# Changing a nanobody against an ATP synthase delta/epsilon protein

The target was a bacterial ATP synthase F1 complex delta/epsilon subunit N-terminal domain-containing protein.

Target sequence: MELVISSPLQRNVHDVAWVELNSDVGNLIIQPSHAPMVIALKRDSQVIYGLMSGKQDTITVVSGIAHVTRESVLLLVV

Starting nanobody, numbered sequentially along the chain: QVQLVESGGGLVQAGGSLRLSCAASGFTFSIFIMRWYRQAPGKEREWVAAILVTNGKTYYADSVKGRFTISRDNAKNTVYLQMNSLKPEDTAVYYCNVLAGAGPNTPEDYWGQGTQVTVSA

Predicted complex (target, then binder):
């Protein structure tokens, strides 16, 4: 699954096995072929993701949205 | 009971080929990704290849790209690793790995026992 992290200064692309999102209504794990959705990210929250290699990485976002498709997760963040 | 059983390892001369198999059974929830890892003597386990179950997309470590091919049998939860143009540095125990899970929890890794591959000069 492709993870795109887009901010005003950078655009990063990763091949990921899963993404963990935190929203105001709860925590959500996105896996490959997840149903399409748009999620507002909780302010000052973490996005955690597992790379295809099994390594895990984390970013902190001030605010943003996640656009989930069956093949990708696009994070529009600051 | 979850089981991963690797087979197909052995001794081969450099430049040769081997095909590894891994049969997955006993999973009560969805398998998302099937992978191969390897661990050479005195080294940490390293990732080799992955295949997504849902769409068949494949991924490779740079050290094996163009030489190794991961594939799966959709009907049998079996993953394969075709290893061509083998080098002495490919000598390792090769492990099958499955990433699986359901619901809101982080997916879990499941590991096989490993199969030895030895490439002689």
């Amino acid at each position: 699954m492709e993870l795109v992290i887009s901010s005003p200064l950078q655009r990063n692309v990763h091949d990921v096995a899963w993404v963990e999102l935190n929203s105001d209504v709860g925590n959500l794990i996105i896996q490959p072929s997840h149903a399409p959705m748009v999620i507002a990210l909780k302010r000052d929250s973490q996005v955690i993701y597992g790379l295809m290699s099994g390594k895990q990485d984390t970013i902190t976002v001030v605010s943003g949205i996640a656009h989930v498709t069956r093949e990708s997760v696009l994070l529009l963040v600051v | 009971q979850v089981q991963l059983v690797e087979s197909g390892g052995g001794l081969v001369q450099a430049g040769g080929s081997l095909r590894l198999s891994c049969a997955a059974s006993g999973f009560t929830f969805s398998i998302f990704i099937m992978r191969w890892y390897r661990q050479a003597p005195g080294k940490e386990r390293e990732w080799v290849a992955a295949i997504l179950v849902t769409n068949g997309k494949t991924y490779y470590a740079d050290s094996v790209k163009g030489r190794f091919t991961i594939s799966r049998d959709n009907a049998k939860n079996t993953v394969y690793l075709q290893m061509n143009s083998l080098k002495p540095e490919d000598t390792a125990v090769y492990y099958c790995n499955v990433l699986a899970g359901a619901g809101p929890n982080t997916p879990e890794d499941y590991w096989g026992q490993g199969t030895q591959v030895t490439v002689s000069a």

All structures, and all verdicts on whether a change strengthened, weakened or maintained binding, were computed rather than measured.

## 1. Y to V at position 59

The first mutant changed Y to V at position 59 in CDR2, where the tyrosine had packed against the target's D15 and M52. It underperformed the starting design in silico. No reliable binding pose emerged, perhaps because valine was too short to cover the surface that the aromatic ring had reached.

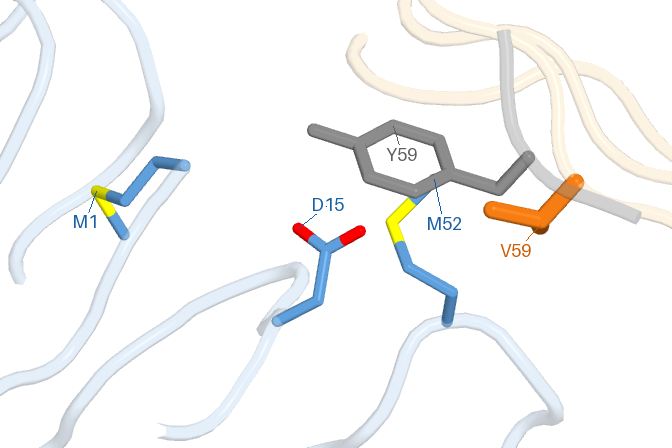
Y to V at position 59 near target M1, D15 and M52, with the old side chain gray, the new one orange and target residues blue. Throughout, dashed lines are the polar contacts of just the one model drawn; some don't hold up in repeat predictions, and the text doesn't count them.

## 2. Positions 59 and 104

Next came Y to W at position 59, beside target D15 and M52, with P to A at position 104, a CDR3 residue that had only grazed target N27 and I29. The pair underperformed the starting design in silico and could not be placed with confidence. The larger ring may have fitted poorly, or losing proline may have loosened the loop.

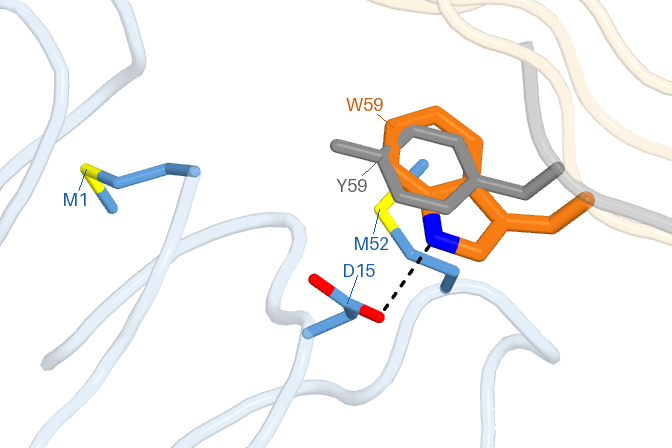
Y to W at position 59, beside target M1, D15 and M52.

## 3. Positions 35, 59 and 107

This mutant combined R to H at position 35, Y to W at position 59 and P to F at position 107. R35, in CDR1, had hydrogen-bonded to the backbone of target M52. Y59 had rested on target D15 and M52, and P107, in CDR3, on target W18 and Q31.

In silico, the combination underperformed the starting design. Its pose was uncertain, and with three contact residues replaced at once, no single change could be blamed.

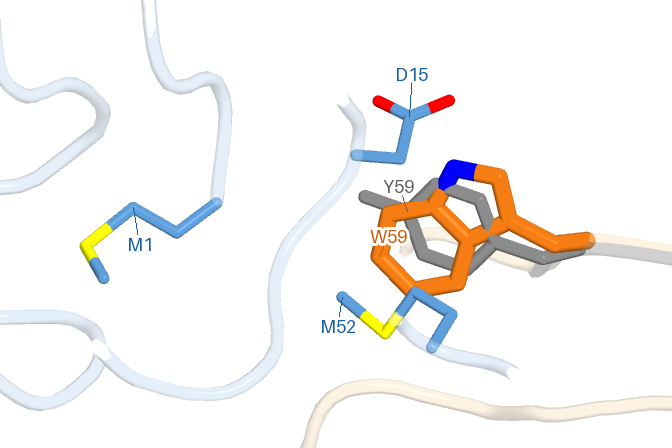
Y to W at position 59 near target M1, D15 and M52, with the mutant laid onto the earlier design's pose.

## 4. Positions 32, 35 and 106

The changes were F to K at position 32, R to L at position 35 and T to W at position 106. F32, in CDR1, had packed on target Q31, and R35 had bonded to the target's M52 backbone. T106, in CDR3, had brushed target E20 and I29.

This mutant underperformed the starting design in silico, with no dependable pose. Leucine's side chain cannot supply arginine's hydrogen bond, though the added charge at 32 or bulk at 106 could also have mattered.

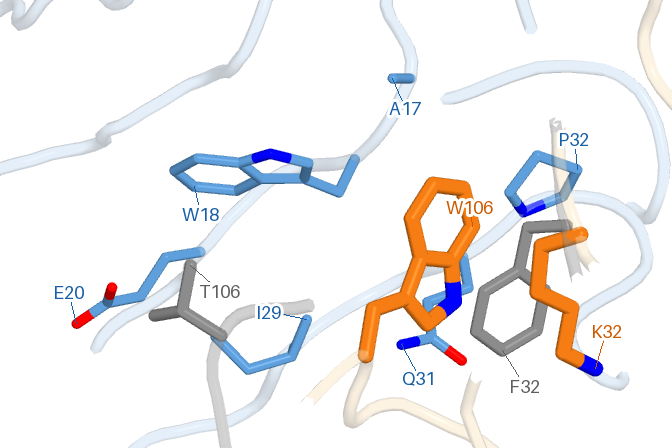
T to W at position 106 and F to K at position 32, laid onto the earlier design's pose near target W18, E20, I29 and Q31.

## 5. P to F at position 107

Here P to F at position 107 was made alone, replacing the proline that lay against target W18 and Q31. The mutant underperformed the starting design in silico, and its placement was unresolved. Although an aromatic ring can stack on tryptophan, this one may have been too bulky and rigid for the space.

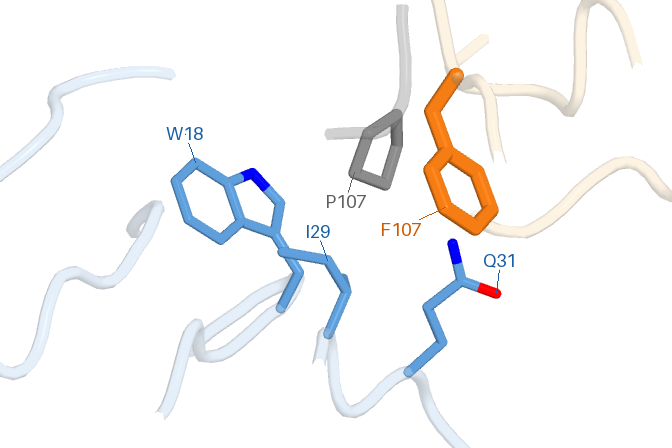
P to F at position 107, laid onto the earlier design's pose near target W18, I29 and Q31.

## 6. F to I at position 32

The change F to I at position 32 replaced the CDR1 ring that had packed on target Q31. It outperformed the starting design in silico and was carried forward in the best design so far.

Isoleucine kept the Q31 contact and added one with target P32, while the binder's T54 lost its hydrogen bond to target S33. A compact, branched side chain probably fitted this target loop more closely, enough to outweigh the lost bond.

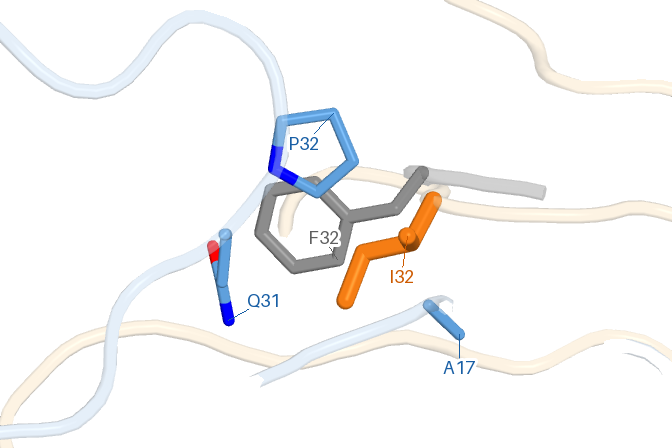
F to I at position 32, beside target A17, Q31 and P32.

## 7. D to S at position 109

In CDR3, D to S at position 109 removed a negative charge from a residue with no consistent target contact. The mutant matched the best design so far in silico, more or less, and was not kept. Serine made no lasting contact either, which suggested that this position lay outside the interface.

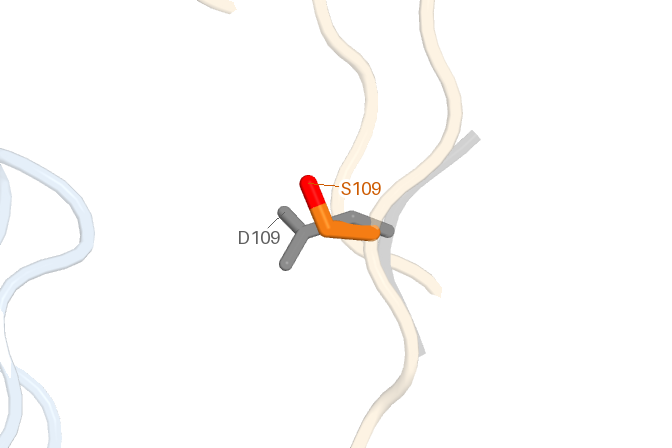
D to S at position 109, with no target residue close enough to be drawn.

## 8. Positions 35, 59 and 105

This mutant carried R to K at position 35, Y to T at position 59 and N to S at position 105. R35 had bonded to the backbone of target M52, Y59 had covered target D15 and M52, and N105, in CDR3, had lightly touched target I29.

It underperformed the best design so far by a wide margin in silico and yielded no trustworthy pose. Lysine keeps arginine's charge but not its hydrogen-bonding geometry, and threonine lacks tyrosine's reach. Disturbing two contacts with M52 together may have been costly.

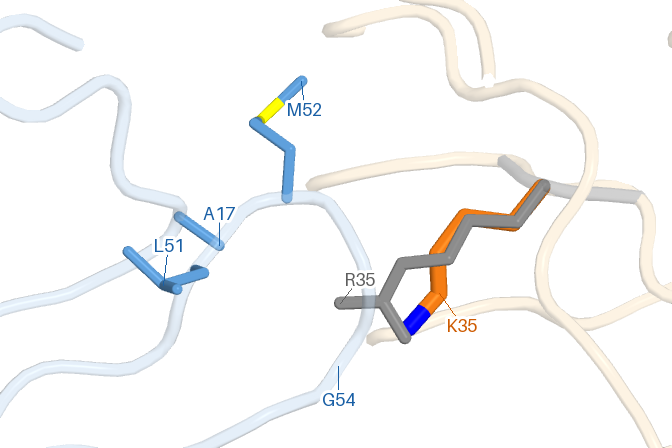
R to K at position 35, near target A17, L51, M52 and G54.

## 9. Positions 33, 52 and 101

The next changes were I to D at position 33, L to F at position 52 and G to D at position 101. The binder's I33 (CDR1) had packed on target A17 and M52, and its L52 (CDR2) on target P32 and M52. G101 (CDR3) had only skimmed target Q31.

In silico, the mutant greatly underperformed the best design so far, and its position on the target was unclear. Placing a charge against a nonpolar patch was one plausible cause, but crowding by phenylalanine or the second aspartate could not be excluded.

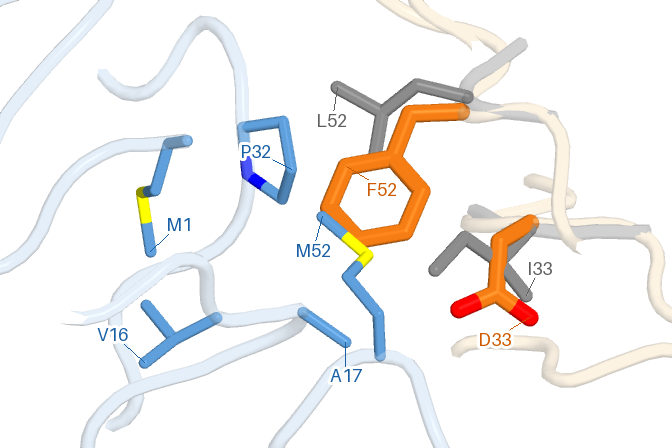
L to F at position 52 and I to D at position 33, laid onto the earlier design's pose near target A17, P32 and M52.

## 10. P to R at position 107

The change P to R at position 107 replaced a proline that by now packed on target W18 and I29. This mutant underperformed the best design so far in silico. Arginine touched the same two residues but formed no salt bridge, and the binder's T106 lost its packing on W18. The loop may have given up proline's rigidity for little in return.

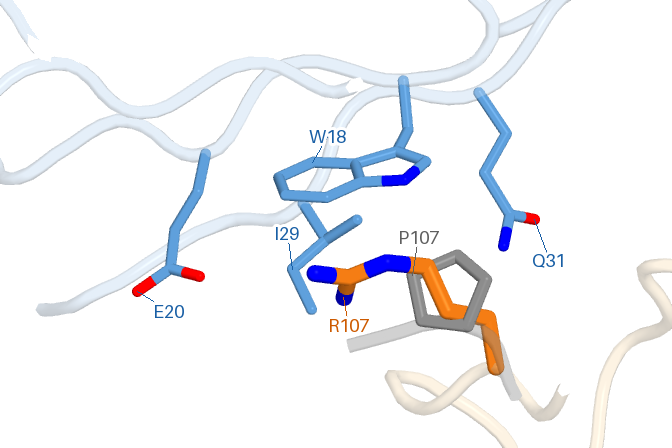
P to R at position 107, among target W18, E20, I29 and Q31.

## 11. Positions 101 and 107

Here G to L at position 101 accompanied P to R at position 107. The glycine had scarcely reached target Q31, while the proline had rested on target W18 and I29. Together the changes far outperformed the best design so far in silico, and both were carried forward.

L101 packed on target I29, and R107 added a salt bridge with target E20 to its packing on W18 and I29. Elsewhere, binder I32 gained contact with target W18, W47 with target M52, and R35 bonded to the target's L51 backbone. Binder I32, I33 and T106 lost contact with target P32, A17 and W18, respectively.

Only the leucine distinguished this mutant from the previous one. It probably anchored CDR3 on I29 and helped position arginine to meet E20.

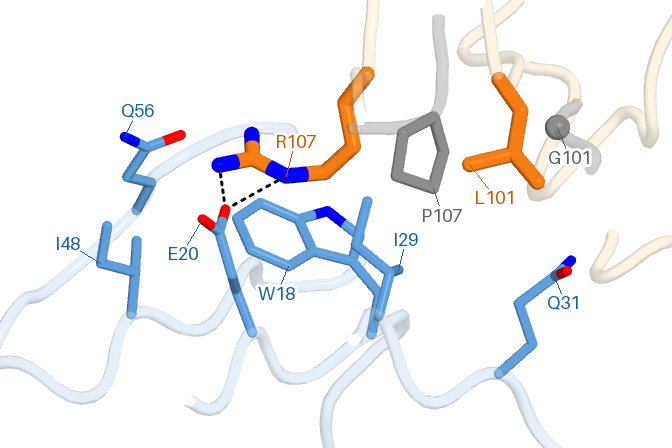
P to R at position 107 and G to L at position 101, near target W18, E20, I29 and Q56.

## 12. N to L at position 105

This mutant changed N to L at position 105, where the asparagine had packed on target N27 and hydrogen-bonded to it through the backbone. In silico it ran about level with the best design so far and was set aside.

Leucine spread across target N27, L28 and I29, but the hydrogen bond disappeared. Binder I32 and I33 gained contact with target A17, while binder L99 left target W18. These gains and losses apparently canceled.

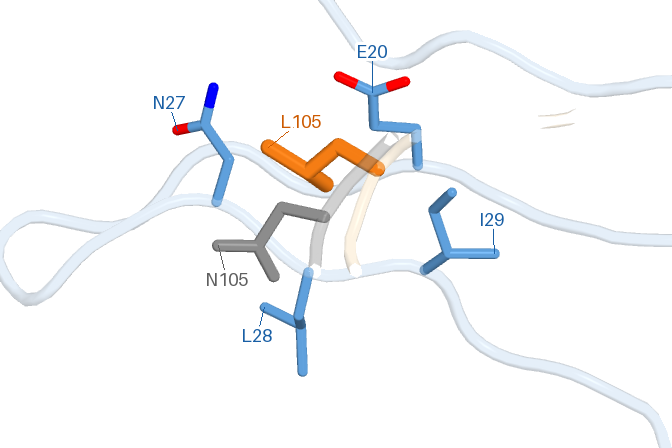
N to L at position 105, near target E20, N27, L28 and I29.

## 13. Positions 103, 105 and 106

Three CDR3 changes came together: G to S at position 103, N to S at position 105 and T to R at position 106. G103 had made no stable contact, N105 had packed on and bonded to target N27, and T106 had grazed target I29. The mutant outperformed the best design so far in silico, so all three were kept.

S103 stayed clear of the target, S105 packed on N27 without the hydrogen bond, and R106 still only brushed I29. However, the binder's unchanged P104 gained a backbone-to-backbone hydrogen bond with target I29. The benefit may have come from a reshaped loop, and no single change could be credited.

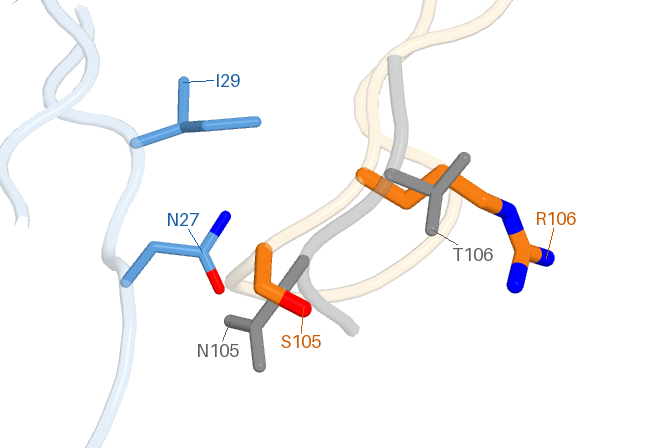
N to S at position 105 and T to R at position 106, beside target N27 and I29.

## 14. Positions 33 and 52

This mutant paired I to A at position 33 with L to A at position 52. Both binder residues had packed on target M52, and the leucine also on target A17 and P32. The pair underperformed the best design so far in silico.

The alanines hardly reached M52. Binder R35 lost its bond to the target's L51 backbone, W47 left target M52 and L99 left target W18. A new salt bridge from binder K57 to target D15, and packing of binder I32 on target A17, apparently could not replace the missing hydrophobic bulk.

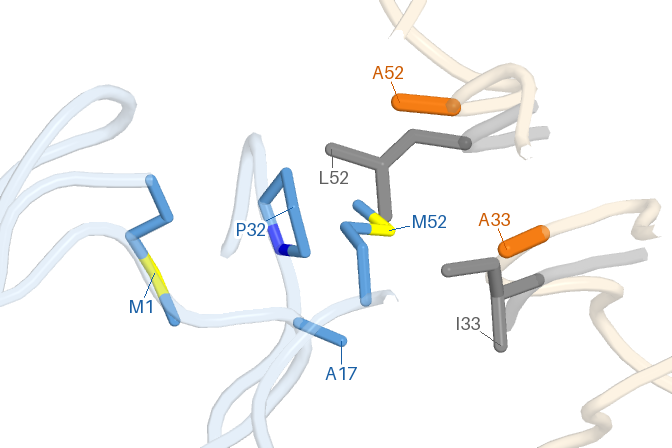
L to A at position 52 and I to A at position 33, near target A17, P32 and M52.

## 15. L to G at position 101

The change L to G at position 101 restored the original glycine in place of the side chain lying on target I29. The mutant underperformed the best design so far heavily in silico, and no convincing pose remained. This supported the idea that leucine anchored the arginine-bearing loop, since glycine offers no side chain for packing and adds flexibility.

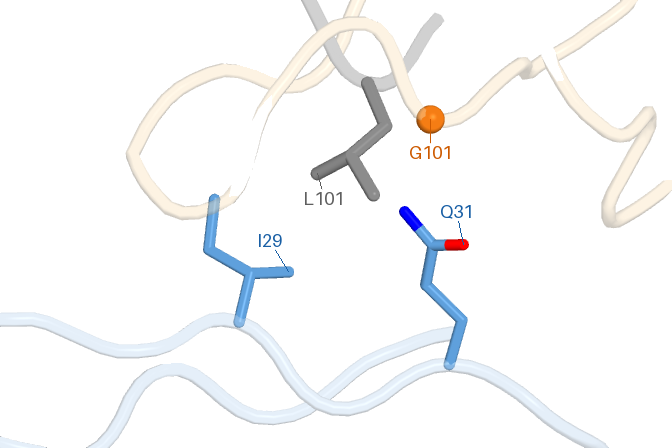
L to G at position 101, beside target I29 and Q31.

## 16. L to S at position 52

The change L to S at position 52 put a small polar residue where leucine had packed on target A17, P32 and M52. By a large margin, it underperformed the best design so far in silico.

Serine made only glancing contact with target P32. Binder T54 gained packing on that proline, L101 on target Q31, and K57 formed a salt bridge with target D15. Yet binder I32 left target W18, W47 left target M52, and R35 lost its bond to the target's L51 backbone. Leucine had probably filled a nonpolar space that kept these contacts aligned.

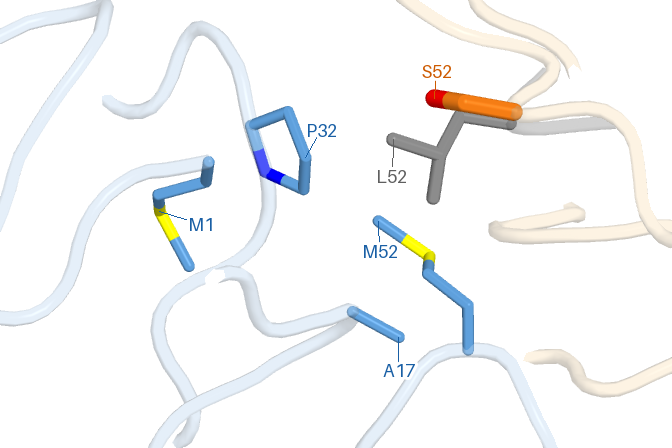
L to S at position 52, near target A17, P32 and M52.

## The resulting design

The best design overall was mutant 13: QVQLVESGGGLVQAGGSLRLSCAASGFTFSIIIMRWYRQAPGKEREWVAAILVTNGKTYYADSVKGRFTISRDNAKNTVYLQMNSLKPEDTAVYYCNVLALASPSRREDYWGQGTQVTVSA

It differed from the start by I32, L101, S103, S105, R106 and R107. It far outperformed the starting nanobody in silico, and its interface was predicted with confidence.

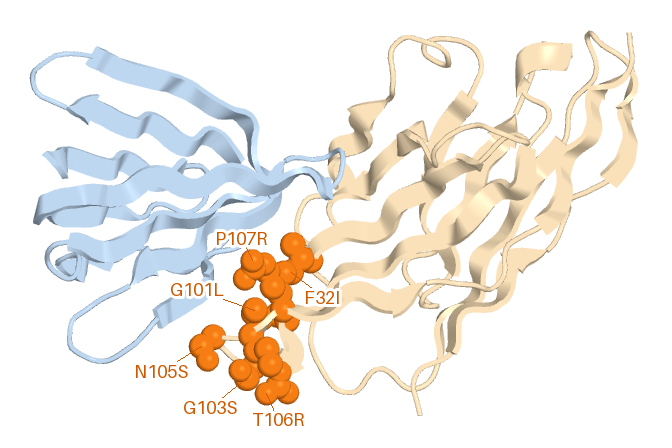
The final complex, with the target pale blue, the binder pale orange and side chains that differ from the start shown as orange spheres.

## What the predictions favored against this target

Around target M52, the predictions favored hydrophobic cover from binder I33, W47, L52 and Y59, with Y59 also hydrogen-bonding to target D15. Binder R35 bonded to the target backbone at L51 and M52, and Y37 at S53. Every mutant that replaced R35 or I33 underperformed, although neither was changed alone.

Around target W18 and I29, they favored aliphatic packing. Binder I32 lay on target W18 and Q31, L99 on W18, and L101 on I29, where P104 added a backbone hydrogen bond. Arginine at 107, favored when L101 accompanied it, packed on W18 and I29, paired with target E20 and hydrogen-bonded to target Q56. Positions 105 and 109 appeared more tolerant.

The predictions argued against small side chains at 52 or 59, phenylalanine at 107, and glycine at 101 alongside R107. They favored preserving hydrophobic packing and backbone hydrogen bonds, whose loss a new salt bridge to target D15 did not offset.